# Fitting a two-helix minibinder to a YCII-related protein

The target is a bacterial YCII-related domain-containing protein: MQFVLLIYQGTTPLPGTDRWNALPEEEQRRVYAEYGQLNKAPGVTPGLPLGLPKDAKTVRATNGSAQVSDGPYVDERGAVGGYFLLEADDLTAAVKLASRIPAARLGGAIEVRPVAQYW

The starting binder has 66 residues: SAEDALRQMLMFVIMFMMQMLEQIEEEGGLTEEEEEELEKEFFDEIMEVDREFQELKEIIRERERQ

In silico complex, binder last:
């Protein structure tokens, strides 16, 4: 089965921020290593890195014309910050892998979404 | 801002280095021990890059206060 693991960073310390620099270097290294191991995990295809939510544009089409606003659809905390693609046996297996994503323990969340098969 | 641009550059550099490591390991020819040693050295370099970007960030912040 295919899944998309949507990473919501929330308040997760991110490289280049003051919150990140306040982490012990051992924790910073652990985060980098955990993402490295996830990239190699069976059935995982790493998603592309996403820019910051504040740099997004949100587009709607109204009355035949595009309406463009700055920023993410919901808000910065509710914006997707990254993703993985995953092939796993079932949702339980996918949830187990998602729990290894550092954002899950550092102030963010992982949304595990099955890829639908309509045909 | 300059600080935002620096952070974005840091994220791209770190991601690029992790992708290079993955590609080297996927091409094979390394023992498990050799891969562990390569990973340790690679993450040592990532941590040094992280520290260098933090120093650059402080330079930018100091300049902006003047």
């Amino acid at each position: 089965m295919q899944f998309v693991l949507l990473i919501y960073q929330g308040t997760t310390p991110l490289p280049g921020t003051d919150r990140w620099n306040a982490l012990p270097e051992e924790e910073q290294r652990r985060v980098y290593a955990e993402y490295g191991q996830l990239n190699k995990a069976p059935g995982v295809t790493p998603g592309l890195p996403l820019g910051l939510p504040k740099d997004a544009k949100t587009v709607r089409a109204t009355n035949g014309s595009a309406q463009v606003s700055d920023g993410p659809y919901v808000d910065e905390r509710g914006a997707v910050g990254g993703y993985f693609l995953l092939e796993a046996d079932d949702l339980t297996a996918a949830v187990k892998l998602a729990s290894r994503i550092p954002a899950a323990r550092l102030g963010g969340a992982i949304e595990v979404r099955p890829v639908a098969q309509y045909w | 801002s300059a600080e935002d641009a620096l952070r974005q550059m840091l994220m791209f550099v770190i991601m690029f280095m992790m992708q290079m490591l993955e590609q080297i390991e996927e091409e094979g020819g390394l023992t498990e021990e050799e891969e562990e040693e390569l990973e340790k050295e690679f993450f040592d370099e990532i941590m040094e890059v992280d520290r260098e970007f933090q120093e650059l960030k402080e330079i930018i912040r100091e300049r902006e206060r003047q």

The site on the target is largely helical, running from D18 to K40, with K54 in another helix. Loops supply P15, G16, T17, P49 and L52, and a strand supplies P46. Every structure and outcome here is computed, and none is measured in a laboratory.

Each round edits the incumbent, the best design so far, and is compared with it. Edits always refer to the binder.

## Across the target's helical face

Imagine a binder that differs from the starting design only by L10I and R51A. How would its affinity compare? It is predicted to be far lower, and the incumbent stays. In helix 1, L10 rests on the target's P15, while in helix 2, R51 lies against the target's E25 and forms a salt bridge with it. Isoleucine branches closer to the backbone than leucine, and alanine cannot pair with an acid. Either could matter, but the variant has no reliable docked position to inspect.

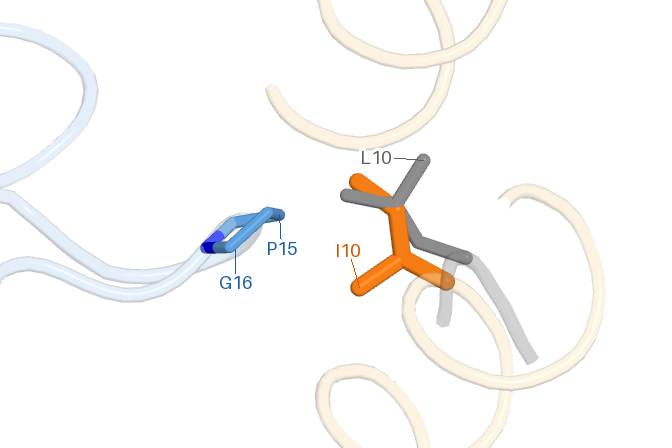
L10I beside the target's P15 and G16, with the old side chain gray, the new one orange and target residues blue. Throughout, dashed lines are the polar contacts of just the one model drawn; the text goes by what most predictions agree on, which may be fewer bonds.

What outcome should we expect from F43A with Q54E? Binding is likely to be severely impaired, so neither edit is kept. Both lie in helix 2, where F43 covers the target's Y32 and A33, and Q54 touches and hydrogen-bonds to the target's N21. Alanine removes most of a hydrophobic contact, while glutamate swaps a hydrogen-bond donor for a negative charge. Again no convincing complex emerges, and the blame cannot be divided.

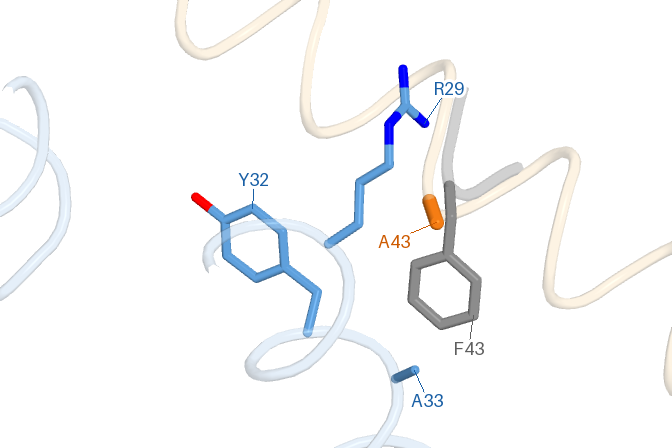
F43A with the target's R29, Y32 and A33.

How does a variant carrying D50Q and Q54N bind? It is modelled as binding more tightly, and becomes the incumbent. In helix 2, D50 hydrogen-bonds to the target's W20 and Y32. Q50 keeps both bonds and adds one to the target's Q28, plausibly because it is longer and can donate as well as accept. The shorter N54 makes less contact with the target's N21 but retains the hydrogen bond. The added bond is an attractive explanation, though the gain belongs to the pair.

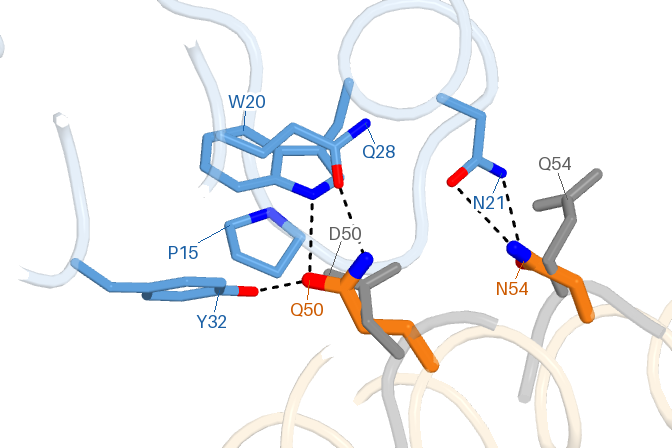
D50Q and Q54N among the target's P15, W20, N21, Q28 and Y32.

Tighter or looser after M18H and F43R? Looser, by prediction, and the incumbent stands. M18, in helix 1, only grazes the target's Y32 and G36, whereas H18 lies against Y32 and hydrogen-bonds to its backbone. R43 touches the target's Y32 and A33 as phenylalanine does. Elsewhere, the binder's F12 reaches the target's P49, and the binder's E35 pairs with the target's K40. These gains do not explain a loss. One possibility is the cost of burying polar groups, especially a positive charge near the target's R29.

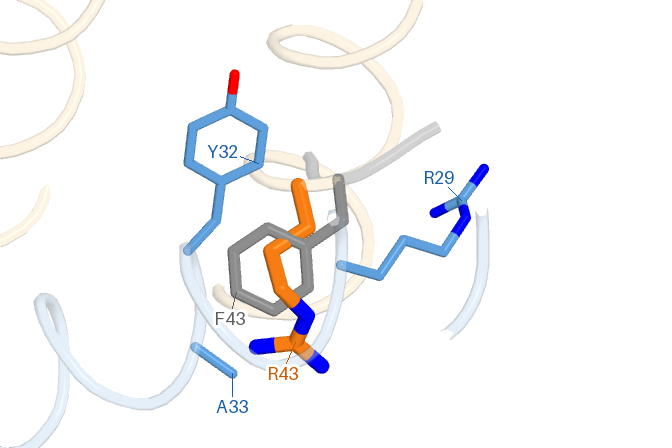
F43R shown against the target's R29, Y32 and A33.

Suppose the only differences are D4E and F43L. Where does affinity land? Higher, as computed, and both edits are carried forward. Near the start of helix 1, E4 preserves the salt bridge to the target's K54, although it also approaches the like-charged D55 there. L43 still covers the target's Y32 and A33, and the binder's M18 now settles against the target's Y35. Leucine may offer a better-fitting hydrophobic shape than phenylalanine, but neither edit is tested alone.

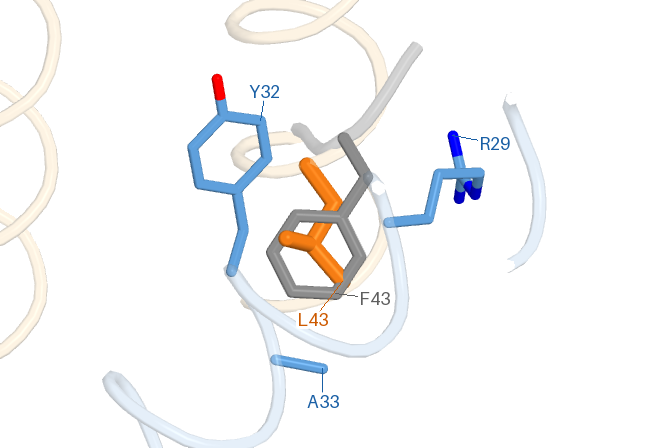
F43L next to the target's R29, Y32 and A33.

What is the expected effect of M47F? Binding is likely impaired, so methionine stays. M47, in helix 2, nestles among the target's E25, Q28, R29 and Y32, and F47 touches the same four. However, the binder's L43 loses the target's A33, and its R51 loses the salt bridge to the target's E25. A rigid ring may fit poorly in a space to which flexible methionine can adapt.

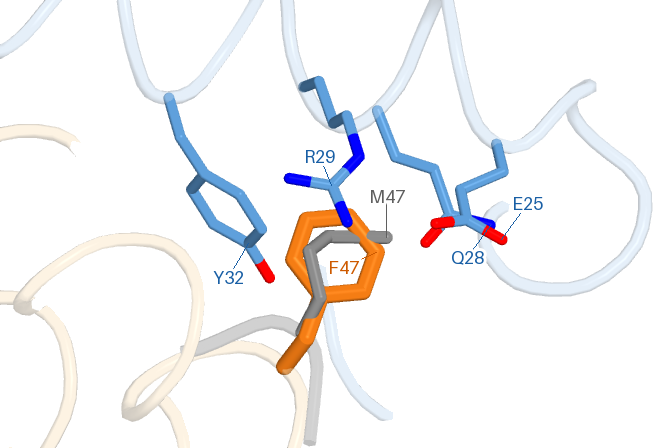
M47F amid the target's E25, Q28, R29 and Y32.

## The target's loops and the rim of the site

How does the binder hold on with E4F and R7Q? About as well as the incumbent, the prediction says, and the pair is not adopted. E4 has its salt bridge to the target's K54 and an unfavorable neighbor in the target's D55. F4 gives up both charge interactions and lies against L52, K54 and D55. One turn along helix 1, R7 touches the target's G16 and L52, while Q7 keeps G16 and hydrogen-bonds to the backbone of the target's P15. Gains and losses may simply cancel.

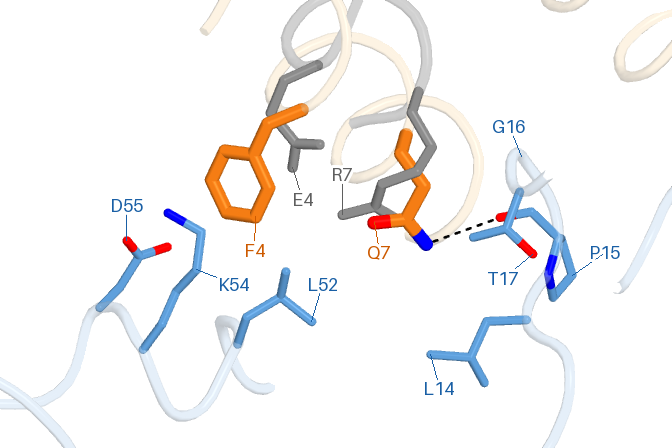
R7Q and E4F with the target's L14, P15, G16, T17, L52, K54 and D55.

Does K57R tighten or loosen binding? Neither, really, in the computed result, and lysine remains. Late in helix 2, K57 forms a salt bridge with the target's D18. Arginine keeps it, touches the target's T17 and hydrogen-bonds to the backbone of G16. The shared positive charge may be what counts, with the extra contacts adding little.

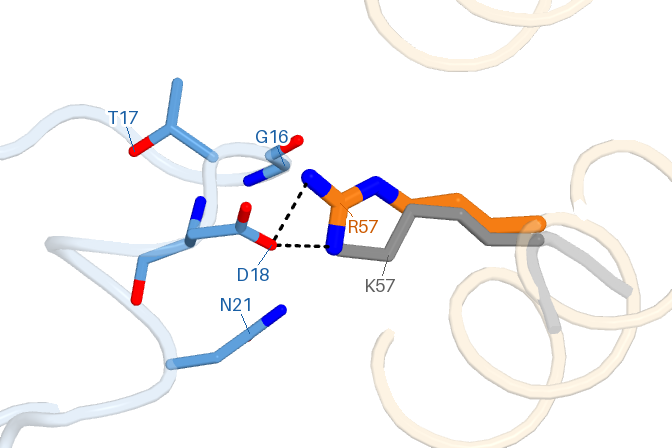
K57R near the target's G16, T17, D18 and N21.

Picture the incumbent with E22L alone. How would affinity change? It is predicted to rise, and this variant takes over. E22, in helix 1, merely brushes the target's N39 and P46, whereas L22 sits against the target's N39 and K40. A loosely engaged charge appears to have become a useful packing surface. Lysine has a long hydrocarbon stem, so it can partner a hydrophobic residue as well as an acid.

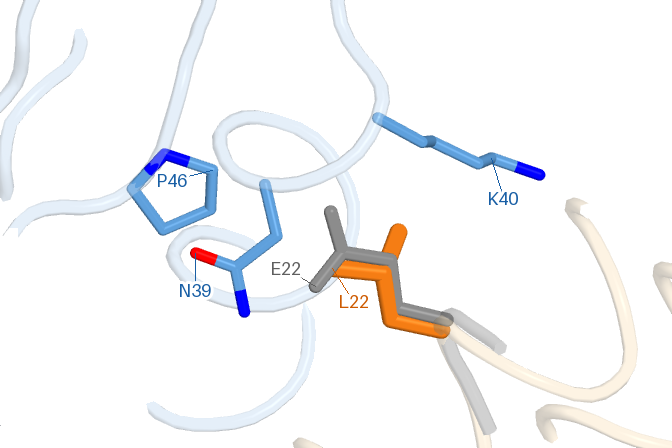
E22L beside the target's N39, K40 and P46.

## Along the target's helix from E25 to K40

What should we expect when M47F and K57R come together? Binding is likely weakened, and the incumbent is retained. F47 keeps methionine's four target neighbors, and R57 keeps the bridge to the target's D18 while adding the backbone bond to G16. The binder's L10 gains contact with the target's P15, but its L43 again loses A33. Since K57R alone is about neutral and M47F alone is unfavorable, the ring is the likelier cause.

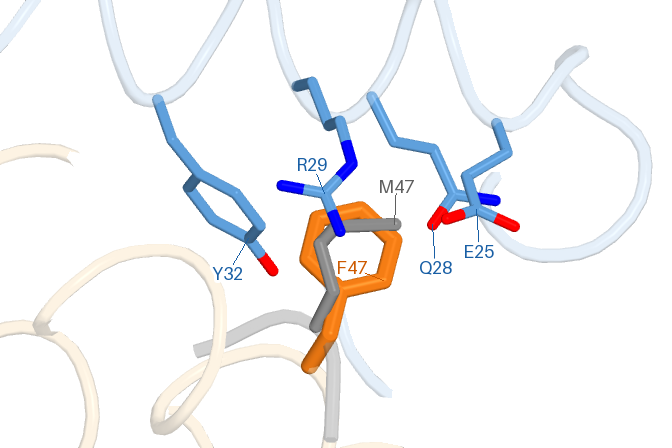
M47F with the target's E25, Q28, R29 and Y32 around it.

How does the E39M variant bind? Much as the incumbent does, according to the prediction, so glutamate stays. In helix 2, E39 hydrogen-bonds to the target's Q37 and forms a salt bridge with its K40. M39 surrenders both and rests on the target's G36. The new packing may compensate, or the polar contacts may be worth little because water competes for them.

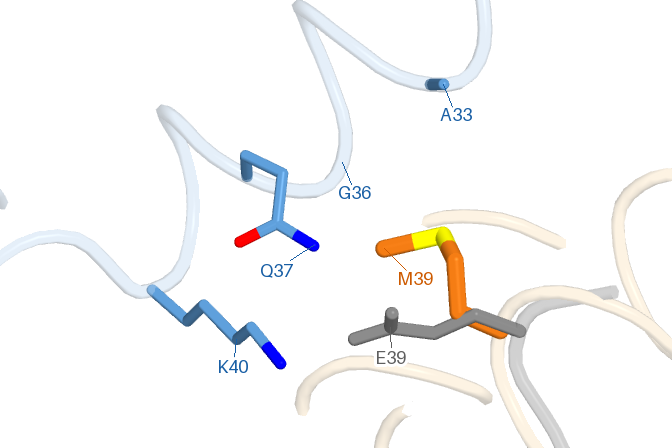
E39M alongside the target's A33, G36, Q37 and K40.

Tighter or looser with F12Y and M47F? The modelled binding is looser, and both edits are dropped. F12, in helix 1, has no consistent partner, and Y12 only skims the target's G51. F47 meets the same target residues as M47, while L43 once more lets go of the target's A33. The binder's Q8 and L10 pick up the target's L52 and P15, respectively, without rescuing the variant. The result fits a penalty from F47 and says little about tyrosine.

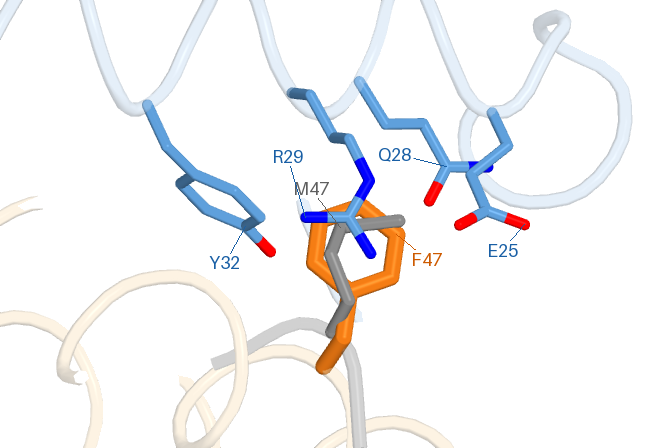
M47F set among the target's E25, Q28, R29 and Y32.

## Around the target's P15 and Y32

Imagine making just I14L and I46E. How would affinity compare? It is predicted to be far lower, leaving the incumbent in place. I14, in helix 1, spans the target's P15 and Y32, and I46 meets Y32 from helix 2. Leucine reshapes one contact, and glutamate puts a charge into the other. Burying that charge could be costly, but with no dependable bound arrangement and two edits at once, this remains a guess.

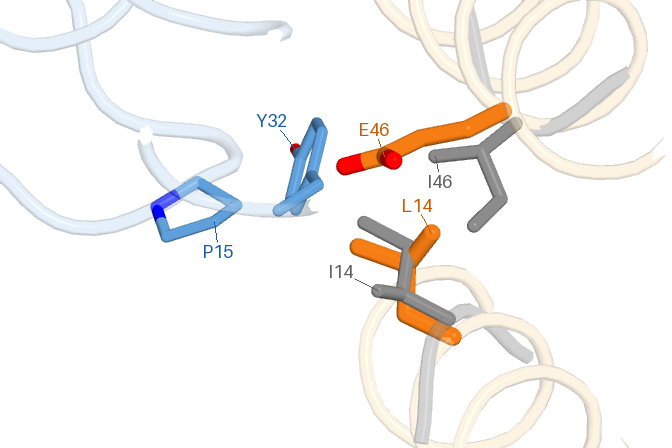
I14L and I46E, with the variant laid onto the earlier design's pose, beside the target's P15 and Y32.

What is the outlook for M11F with R61K? Binding is likely impaired, and neither is carried forward. M11, in helix 1, lies on the target's P15, but F11 loses that contact and only brushes the target's L50. Near the end of helix 2, K61 preserves the salt bridge that R61 makes with the target's D18. The lost proline contact is the more visible suspect, though lysine could contribute.

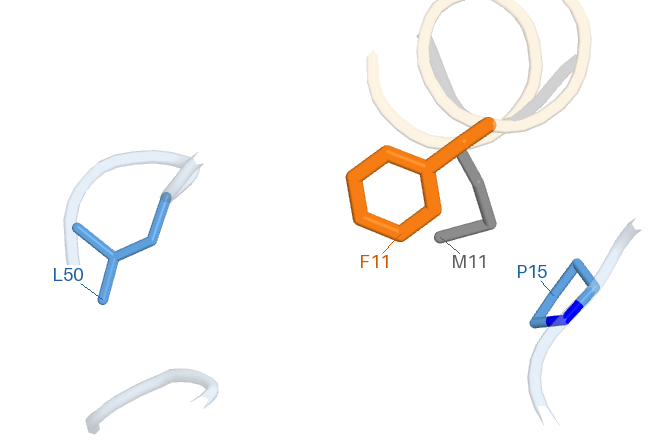
M11F with the target's P15 and L50.

How does the binder fare with M18I? It is modelled as binding more weakly, so M18 remains. Methionine lies against the target's Y35, whereas isoleucine makes only glancing contact with the target's Y32, Y35, G36 and N39. The binder's L10 gains the target's P15, but that is not enough. The shorter, branched side chain probably lacks methionine's reach and flexibility.

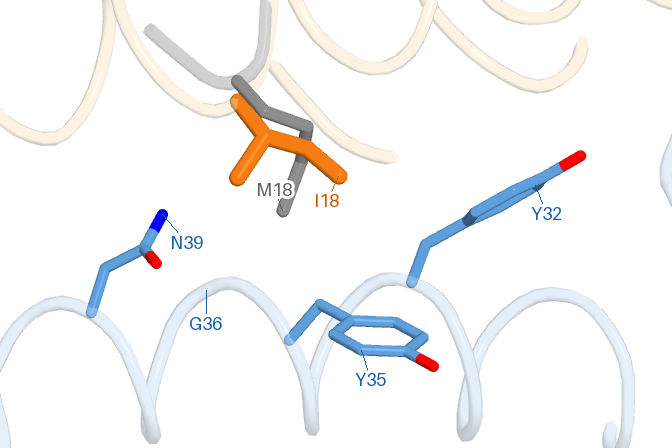
M18I facing the target's Y32, Y35, G36 and N39.

Tighter or looser when M47F is made alone in the present incumbent? Looser again, as predicted, and the edit is set aside. F47 retains the target's E25, Q28, R29 and Y32, and the binder's L10 gains the target's P15. This time L43 keeps its hold on A33, so losing that contact cannot be the whole explanation. A poor fit of the ring remains plausible, but the contacts do not establish it.

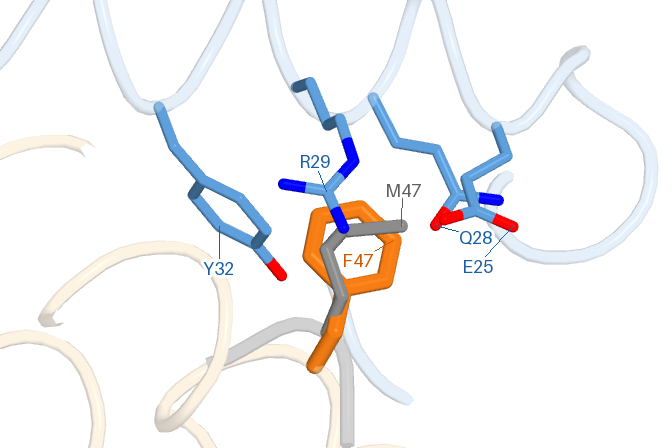
M47F in the company of the target's E25, Q28, R29 and Y32.

## The whole interface

The best design carries D4E, E22L, F43L, D50Q and Q54N, and is predicted to bind far better than the starting design, with a confidently modelled interface: SAEEALRQMLMFVIMFMMQMLLQIEEEGGLTEEEEEELEKEFLDEIMEVQREFNELKEIIRERERQ

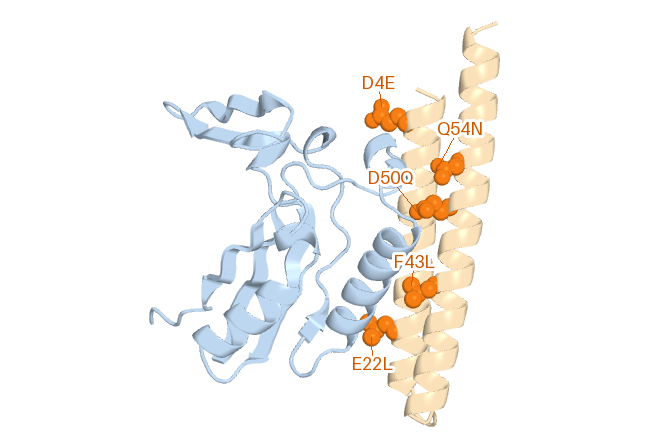
The whole final complex, with the target pale blue, the binder pale orange and side chains that differ from the start as orange spheres.

The predictions favor a hydrophobic cluster around the target's Y32, supplied by the binder's I14, L43, I46 and M47. They prefer flexible methionine at binder position 47 and at 18, which meets the target's Y35, and leucine over glutamate at 22, against the target's N39 and K40. The binder's M11 and M15 cover the target's P15 and P49. Neutral amides at binder positions 50 and 54, favored as a pair, hydrogen-bond to the target's W20, Q28, Y32 and N21.

Complementary charges line the rim, with binder acids facing the target's R29, K40 and K54, and the binder's K57 and R61 facing its D18. Binder positions 39 and 57, and 4 and 7 together, tolerate the alternatives tried.

The predictions argue most clearly against phenylalanine at binder position 47 and isoleucine at 18. On the weaker evidence of paired edits, they also discourage shrinking 43 to alanine, putting charge at 43 or 46, making 54 acidic, placing a ring at 11, and disturbing 10 and 51 together. Throughout, extra contacts alone are no guarantee of tighter predicted binding.